Interviewer: A tryptophan sits in a strand of this binding site, with a phenylalanine close by on either side. The target is a DUF1508 domain-containing protein from a Pseudonocardiales bacterium: MVSVARSVHVPAPREPDNGAASWAEVPPPRERGFTWRFMSANNRSLAKSARTSPDLESCMATIRALQDGLGETIGEISRNGCGQWIWRIRLGDEVIATATRSYPREIRARMTCDAFVKLVAETVGSAPVQVMYR

We start from this 93-residue minibinder: RSFAYFAIGPLGSEGVFINDFYPVDEDGEGELSEEEKERRMLRAFKRNYELIKRELEERRRRGELSEEEERAYLISLASFRRAIEELERRLRQ

Computed backbone of the complex, before any changes:
């Protein structure tokens, strides 16, 4: 559960807006929005895309942008309203990745953010992409 | 040190993407040379490539594979193949 702090508020993408209200039109399953997750060999999701991409190719392009610009990324650590810490990766003016969990201590979030960047660097050029439709 | 990959899926598919990569016991990786790390990565990627290929072939036999699903498998296989070829090139030097 992640809450946004009051001071400097960057709106998070709204995920719950696809609610299933009975009066709402429910289209067929959508394949228009794509996200990525960075997975470890232990099936743990370490990071996820900060934004939804409109198609598969643009999603793959965000992965390439992360890999190509990795040395220029900035890890931003913030505290949510529950006293938990989360990190985000910014490239230029855009947040491109975020932690998939929150952490009880700031240093843990920072260490995990740094570990993510290191893992991407160690797999640059050889990091495979697995595409799933379910 | 663990092996890592990117998983792409449609919106709302998080949590259903389970990779049957061999779960790596990360003990001892801190003492491995970069070459040894790359060899372990190569082995893991080859194993995942074969698992994806086997699943594709099984679903083709059952006739339960849409064109979009087949494309996703083929993209995944091509991506793993490219990573494997790059690691093999590095290890030959």
């Amino acid at each position: 559960m992640v809450s946004v702090a009051r001071s400097v508020h960057v709106p998070a993408p709204r995920e719950p807006d696809n609610g299933a209200a009975s009066w709402a039109e429910v289209p067929p399953p959508r394949e228009r929005g794509f996200t990525w997750r960075f997975m470890s060999a232990n099936n743990r999701s370490l990071a996820k895309s900060a934004r939804t991409s409109p198609d598969l190719e643009s999603c793959m392009a965000t992965i390439r942008a992360l890999q190509d610009g990795l040395g220029e990324t900035i890890g931003e650590i913030s505290r949510n309203g529950c006293g938990q810490w989360i990190w985000r990766i910014r490239l230029g003016d855009e947040v491109i990745a975020t932690a998939t969990r929150s952490y009880p201590r700031e240093i843990r979030a920072r260490m995990t953010c740094d570990a993510f960047v290191k893992l991407v660097a160690e797999t640059v050029g050889s990091a495979p992409v697995q595409v799933m439709y379910r | 040190r663990s092996f890592a990959y990117f998983a792409i899926g449609p919106l709302g598919s998080e949590g259903v993407f389970i990779n049957d990569f061999y779960p790596v016991d990360e003990d001892g990786e801190g003492e491995l040379s970069e070459e040894e790390k790359e060899r372990r990565m190569l082995r893991a990627f080859k194993r995942n490539y074969e698992l994806i290929k086997r699943e594709l072939e099984e679903r083709r036999r059952r006739g339960e594979l849409s064109e979009e699903e087949e494309r996703a498998y083929l993209i995944s296989l091509a991506s793993f193949r490219r990573a494997i070829e790059e690691l093999e090139r590095r290890l030959r030097q």

How do they meet?

Designer: A binder strand pairs with target strands on both sides. Its F6 rests against that tryptophan, target W36, and its I8 against target F34, L56 and M60. The binder's second helix covers the target's C-terminal stretch. All structures and outcomes here are computed, so experiments might show something different.

Interviewer: In the first trial, does E to Q at position 68 weaken the interaction?

Designer: No, the predicted interaction is essentially unaffected. Either side chain in the second helix lies against target Y133, so the charge seems dispensable. The starting design remains the reference, the best so far, on which each trial builds.

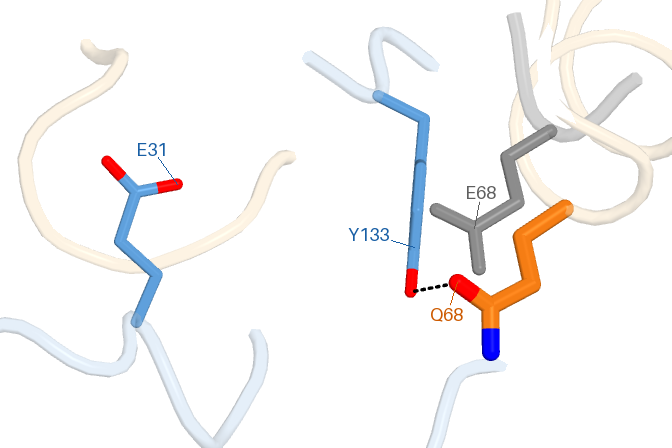
E to Q at position 68, with the old side chain gray, the new one orange, and target E31 and Y133 blue. The close-ups each come from a single predicted structure, whose polar contacts are dashed; the description keeps to bonds found in a majority of the models.

Interviewer: Can a variant with F to L at position 17, Y to H at 22 and R to E at 82 out-bind the reference?

Designer: No, it ties in the prediction. In the binder's loop, L17 keeps target M39 but loses M132. Positions 22 and 82 give up only marginal contacts.

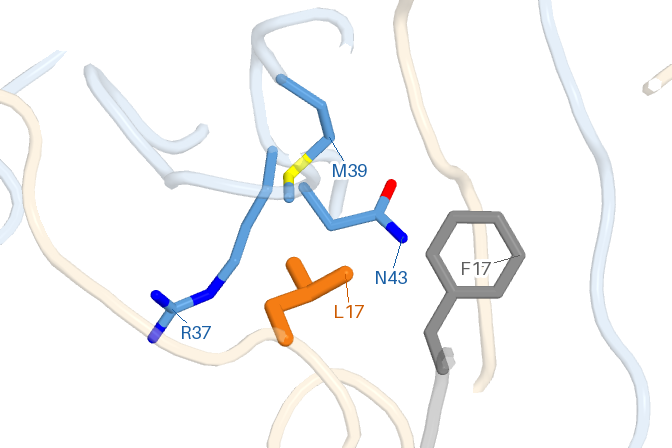
F to L at position 17, superimposed, with target R37, M39 and N43.

Interviewer: Frankly, is E to D at position 86 bad news for binding?

Designer: No, the predicted news is neutral. This helix position only grazes the target, at G125 before and S126 after.

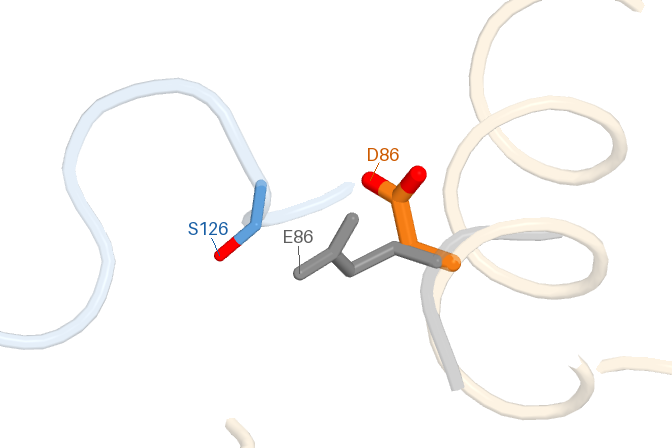
E to D at position 86, superimposed, with target S126.

Interviewer: Is the binder improved by N to G at position 19?

Designer: It appears not; modelled binding hardly changes. The loop asparagine merely brushes target N43 and Q130, so there is probably little to lose.

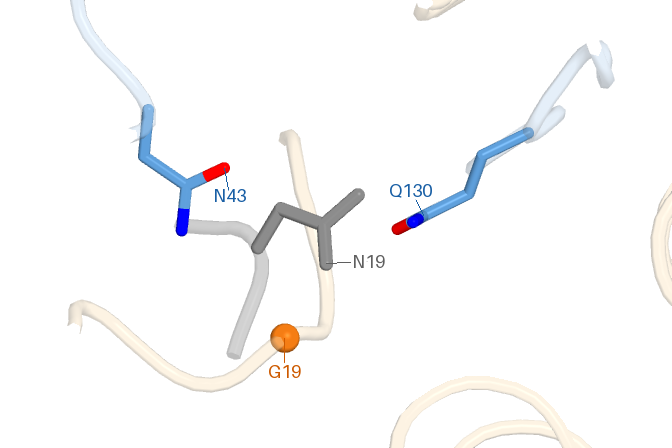
N to G at position 19, with target N43 and Q130.

Interviewer: Does G to Y at position 9 cost us anything?

Designer: No cost; predicted binding holds. This strand position keeps its backbone hydrogen bond to target T35, and the ring adds contact with R37 and M132 without evident benefit.

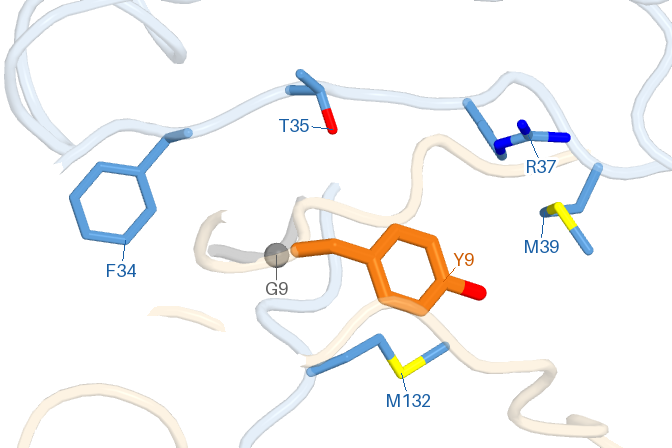
G to Y at position 9, with target T35, R37 and M132.

Interviewer: Does S to E at position 79 tighten or loosen the modelled complex?

Designer: It tightens it. Glutamate keeps the helix's hydrogen bond to the target's V129 backbone and also reaches P128. Binder R71 gains a salt bridge to target E57, and binder R82 a hydrogen bond to the target's G125 backbone. The longer side chain may seat the helix better. This becomes the reference.

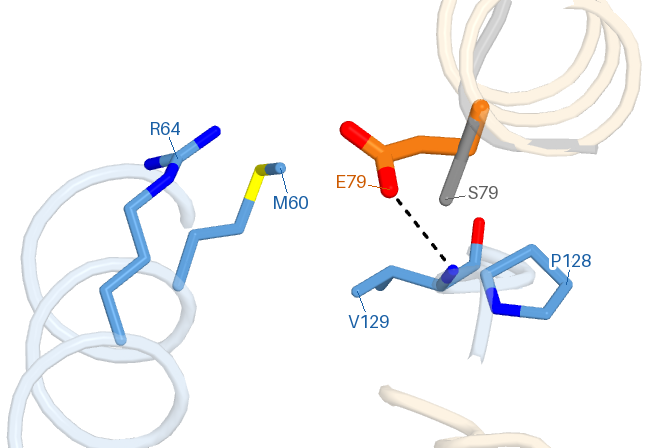
S to E at position 79, superimposed, with target M60, R64, P128 and V129.

Interviewer: Do F to W at position 6, G to A at 9 and F to Y at 45 weaken the interaction?

Designer: No, the predicted interaction tightens, and all three carry forward. Binder W6 keeps the phenylalanine's contacts, including target W36, F38 and I63, and extends to Q67 and V120. The other two positions keep their partners. Better filling of this largely hydrophobic pocket is plausible, but no mutation is tested alone.

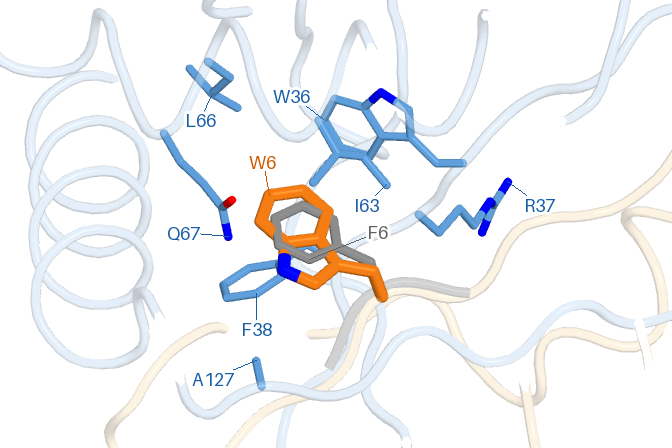
F to W at position 6, with target W36, F38, I63 and Q67.

Interviewer: Can the variant with W to Y at position 6 out-bind the reference?

Designer: No, it is a computed tie. Tyrosine loses target L66 and V120 but hydrogen-bonds to Q67, which may compensate. The binder keeps W6.

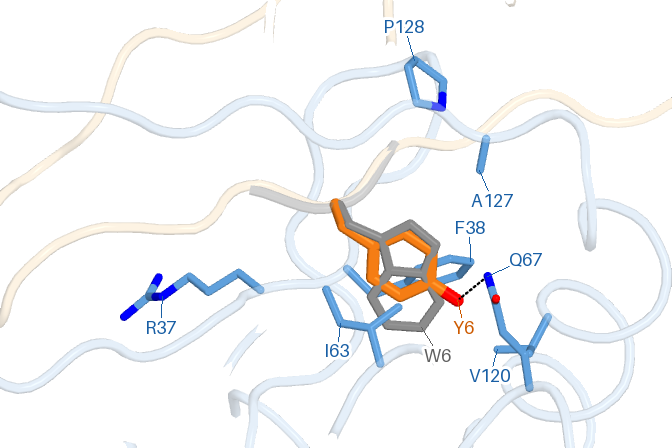
W to Y at position 6, with target F38, Q67 and V120.

Interviewer: Is Y to G at position 5 bad news for binding?

Designer: No, good news: predicted binding rises, giving a new reference. The ring's contacts with target M39, P128 and Q130 disappear, along with its hydrogen bond to N43, while backbone pairing with M39 survives. Binder F21 now meets target M39 and Q130, and binder A4 meets target T123. Removing bulk may let these neighbours settle closer.

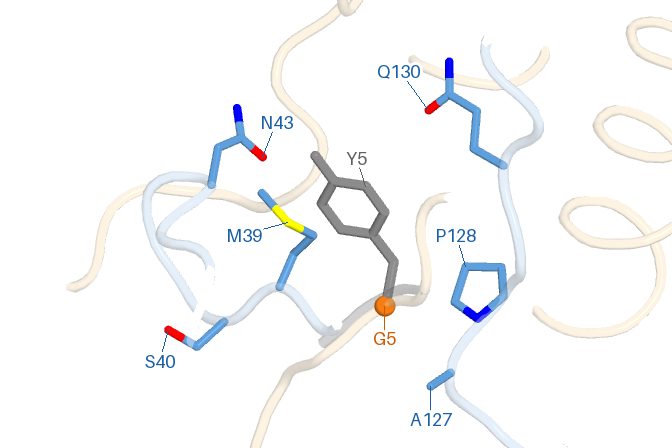
Y to G at position 5, with target M39, N43, P128 and Q130.

Interviewer: Is the binder improved by G to Y at position 5, W to F at 6 and R to K at 82?

Designer: It appears not; predicted binding worsens. The tyrosine's contacts return, but binder F6 misses target V120, and binder K82 lacks arginine's hydrogen bonds to the target backbone at G125 and A127. The binder shifts, its S2 losing target E122 and its A4 losing target L119 and T123. The blame cannot be apportioned.

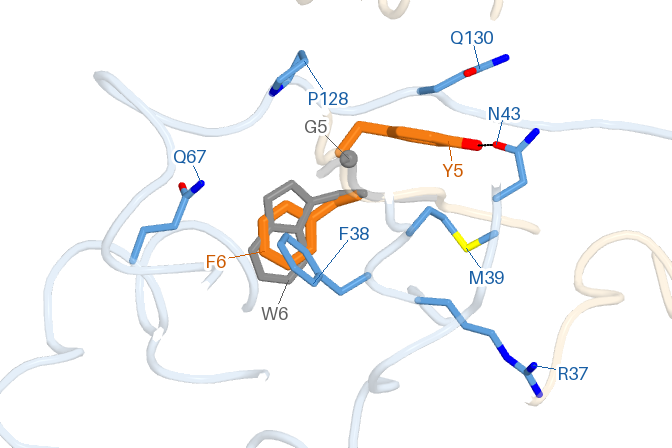
W to F at position 6 and G to Y at 5, with target F38, M39, N43 and Q67.

Interviewer: Does D to G at position 20 cost us any binding?

Designer: No, binding is expected to hold. This loop aspartate only skims target N43, and glycine makes no lasting contact. The reference stands.

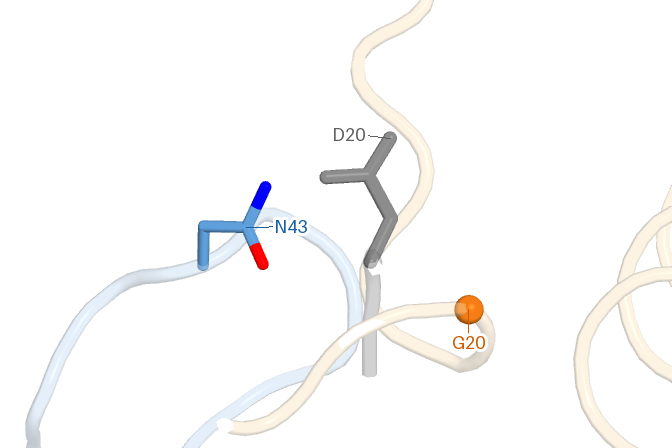
D to G at position 20, with target N43.

Interviewer: Do P to T at position 10, F to L at 21 and E to D at 69 tighten or loosen the modelled complex?

Designer: They loosen it greatly. The strand's new threonine gains target F34 and Y133, but the loop's leucine loses target M39, Q130 and a hydrogen bond to N43. The shorter acid in the helix scarcely reaches target Y133. Losing the aromatic ring may matter, though this trial cannot single it out.

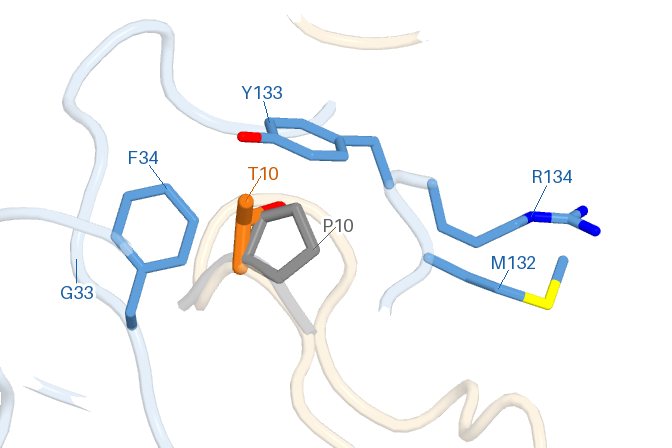
P to T at position 10, with target F34 and Y133.

Interviewer: Do G to Y at position 5, W to F at 6 and V to D at 24 weaken the interaction?

Designer: Yes, they weaken it in the model. Loop position 24 loses target N42, the binder shifts, and its S2 and A4 shed the same contacts as before. Both trials restoring binder Y5 and F6 behave alike, which casts suspicion on that pair.

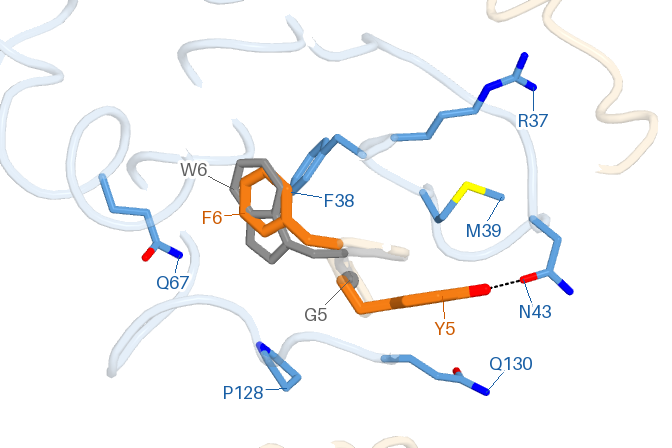
W to F at position 6 and G to Y at 5, with target F38, M39, P128 and Q130.

Interviewer: Can a variant with A to S at position 4, I to L at 8 and A to F at 9 out-bind the reference?

Designer: No, it is predicted to fall short. Along the strand, serine loses target L119 and T123, while leucine trades target F34, L56 and I63 for W36. Phenylalanine adds target R37 and M132. Polarity at 4 or altered branching at 8 may fit this hydrophobic surface less well.

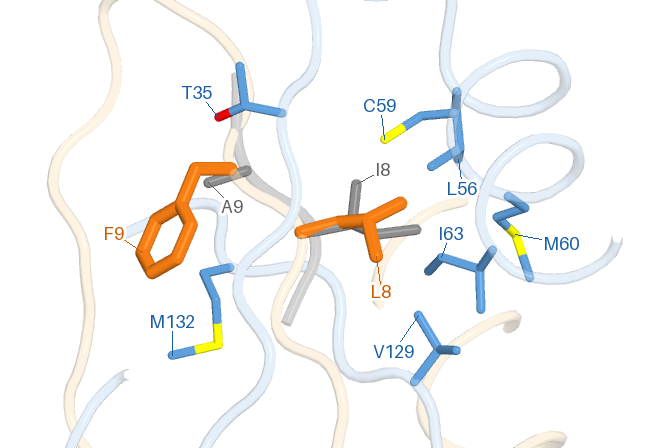
I to L at position 8 and A to F at 9, with target L56, M60, I63 and M132.

Interviewer: Are N to H at position 19 and A to L at 72 bad news?

Designer: Yes, predicted binding suffers. Histidine stays peripheral, while the helix's leucine keeps target V131, loses Y133 and gains F34 and L56. These contacts don't readily explain the decline.

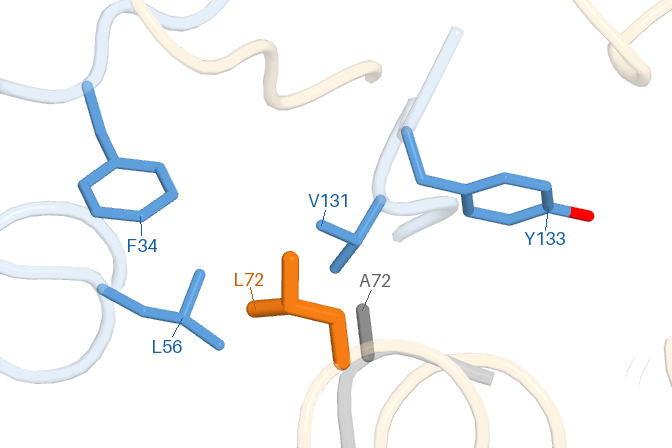
A to L at position 72, with target F34, L56, V131 and Y133.

Interviewer: Is the binder improved by I to M at position 18 and R to N at 82?

Designer: It appears not; computed binding worsens. The loop methionine just brushes target R37, and asparagine loses the hydrogen bonds to target G125 and A127. Replacing binder R82 is tolerated in the earlier trial where those bonds are absent, so it may matter only once engaged. It is never mutated alone, though.

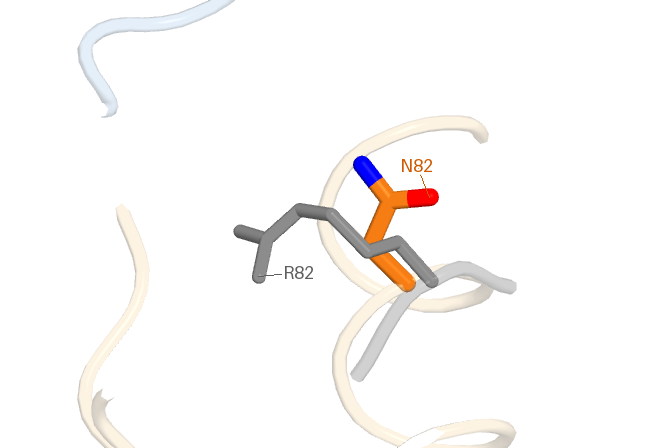
R to N at position 82, superimposed, with no target residue near enough to draw.

Interviewer: Do A to Q at position 7 and N to R at 48 cost us anything?

Designer: No, the design gains predicted binding, and both are kept. Glutamine retains backbone pairing with target R37 and stretches to M39 and M132, as binder loop contacts with those methionines rearrange. The arginine, in the first helix, only grazes target Q130. Glutamine looks the likelier contributor, but the two are not separated.

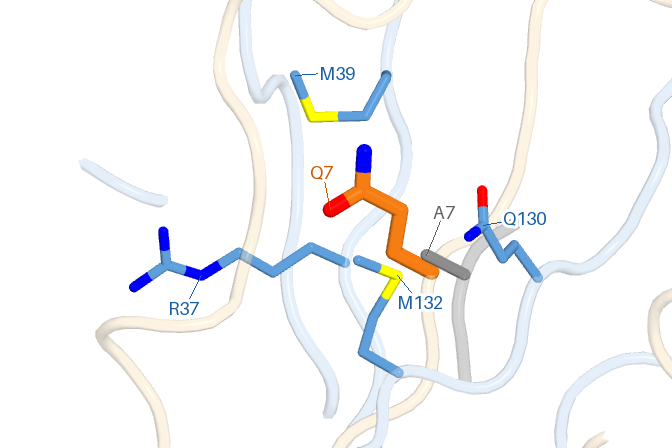
A to Q at position 7, with target R37, M39, Q130 and M132.

Interviewer: Which design is best overall?

Designer: That last one, predicted to bind far better than the start. It carries G5, W6, Q7, A9, Y45, R48 and E79: RSFAGWQIAPLGSEGVFINDFYPVDEDGEGELSEEEKERRMLRAYKRRYELIKRELEERRRRGELSEEEERAYLISLAEFRRAIEELERRLRQ

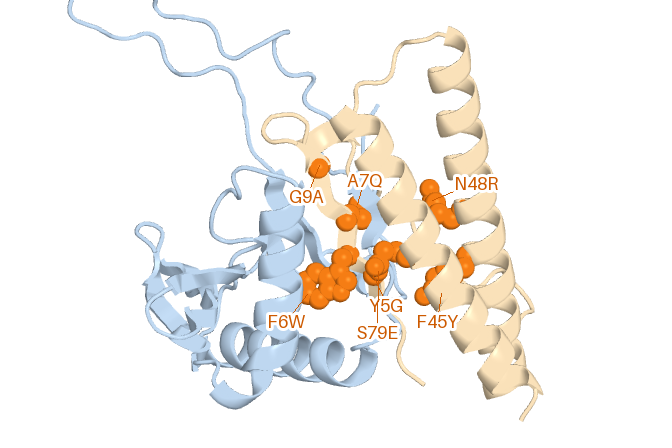
The final complex, with the target pale blue, the binder pale orange and side chains that differ from the start as orange spheres.

Interviewer: So what does this target want from a binder?

Designer: The predictions favor a strand whose backbone pairs with the target along both edges. It carries a large aromatic at position 6, tryptophan or tyrosine, flanked by alanine at 4 and isoleucine at 8 on the hydrophobic surface. Glycine beats tyrosine at 5, and glutamine at 7 appears to suit the target's methionines. On the second helix, they favor glutamate at 79 and probably arginine at 82, both bonding to target backbone.

The warnings come from combined mutations, so they are tentative: avoid restoring binder Y5 with F6, removing the ring at 21, or enlarging 72. Mutating peripheral positions such as 20 and 86 does little, and extra contacts alone do not ensure tighter predicted binding.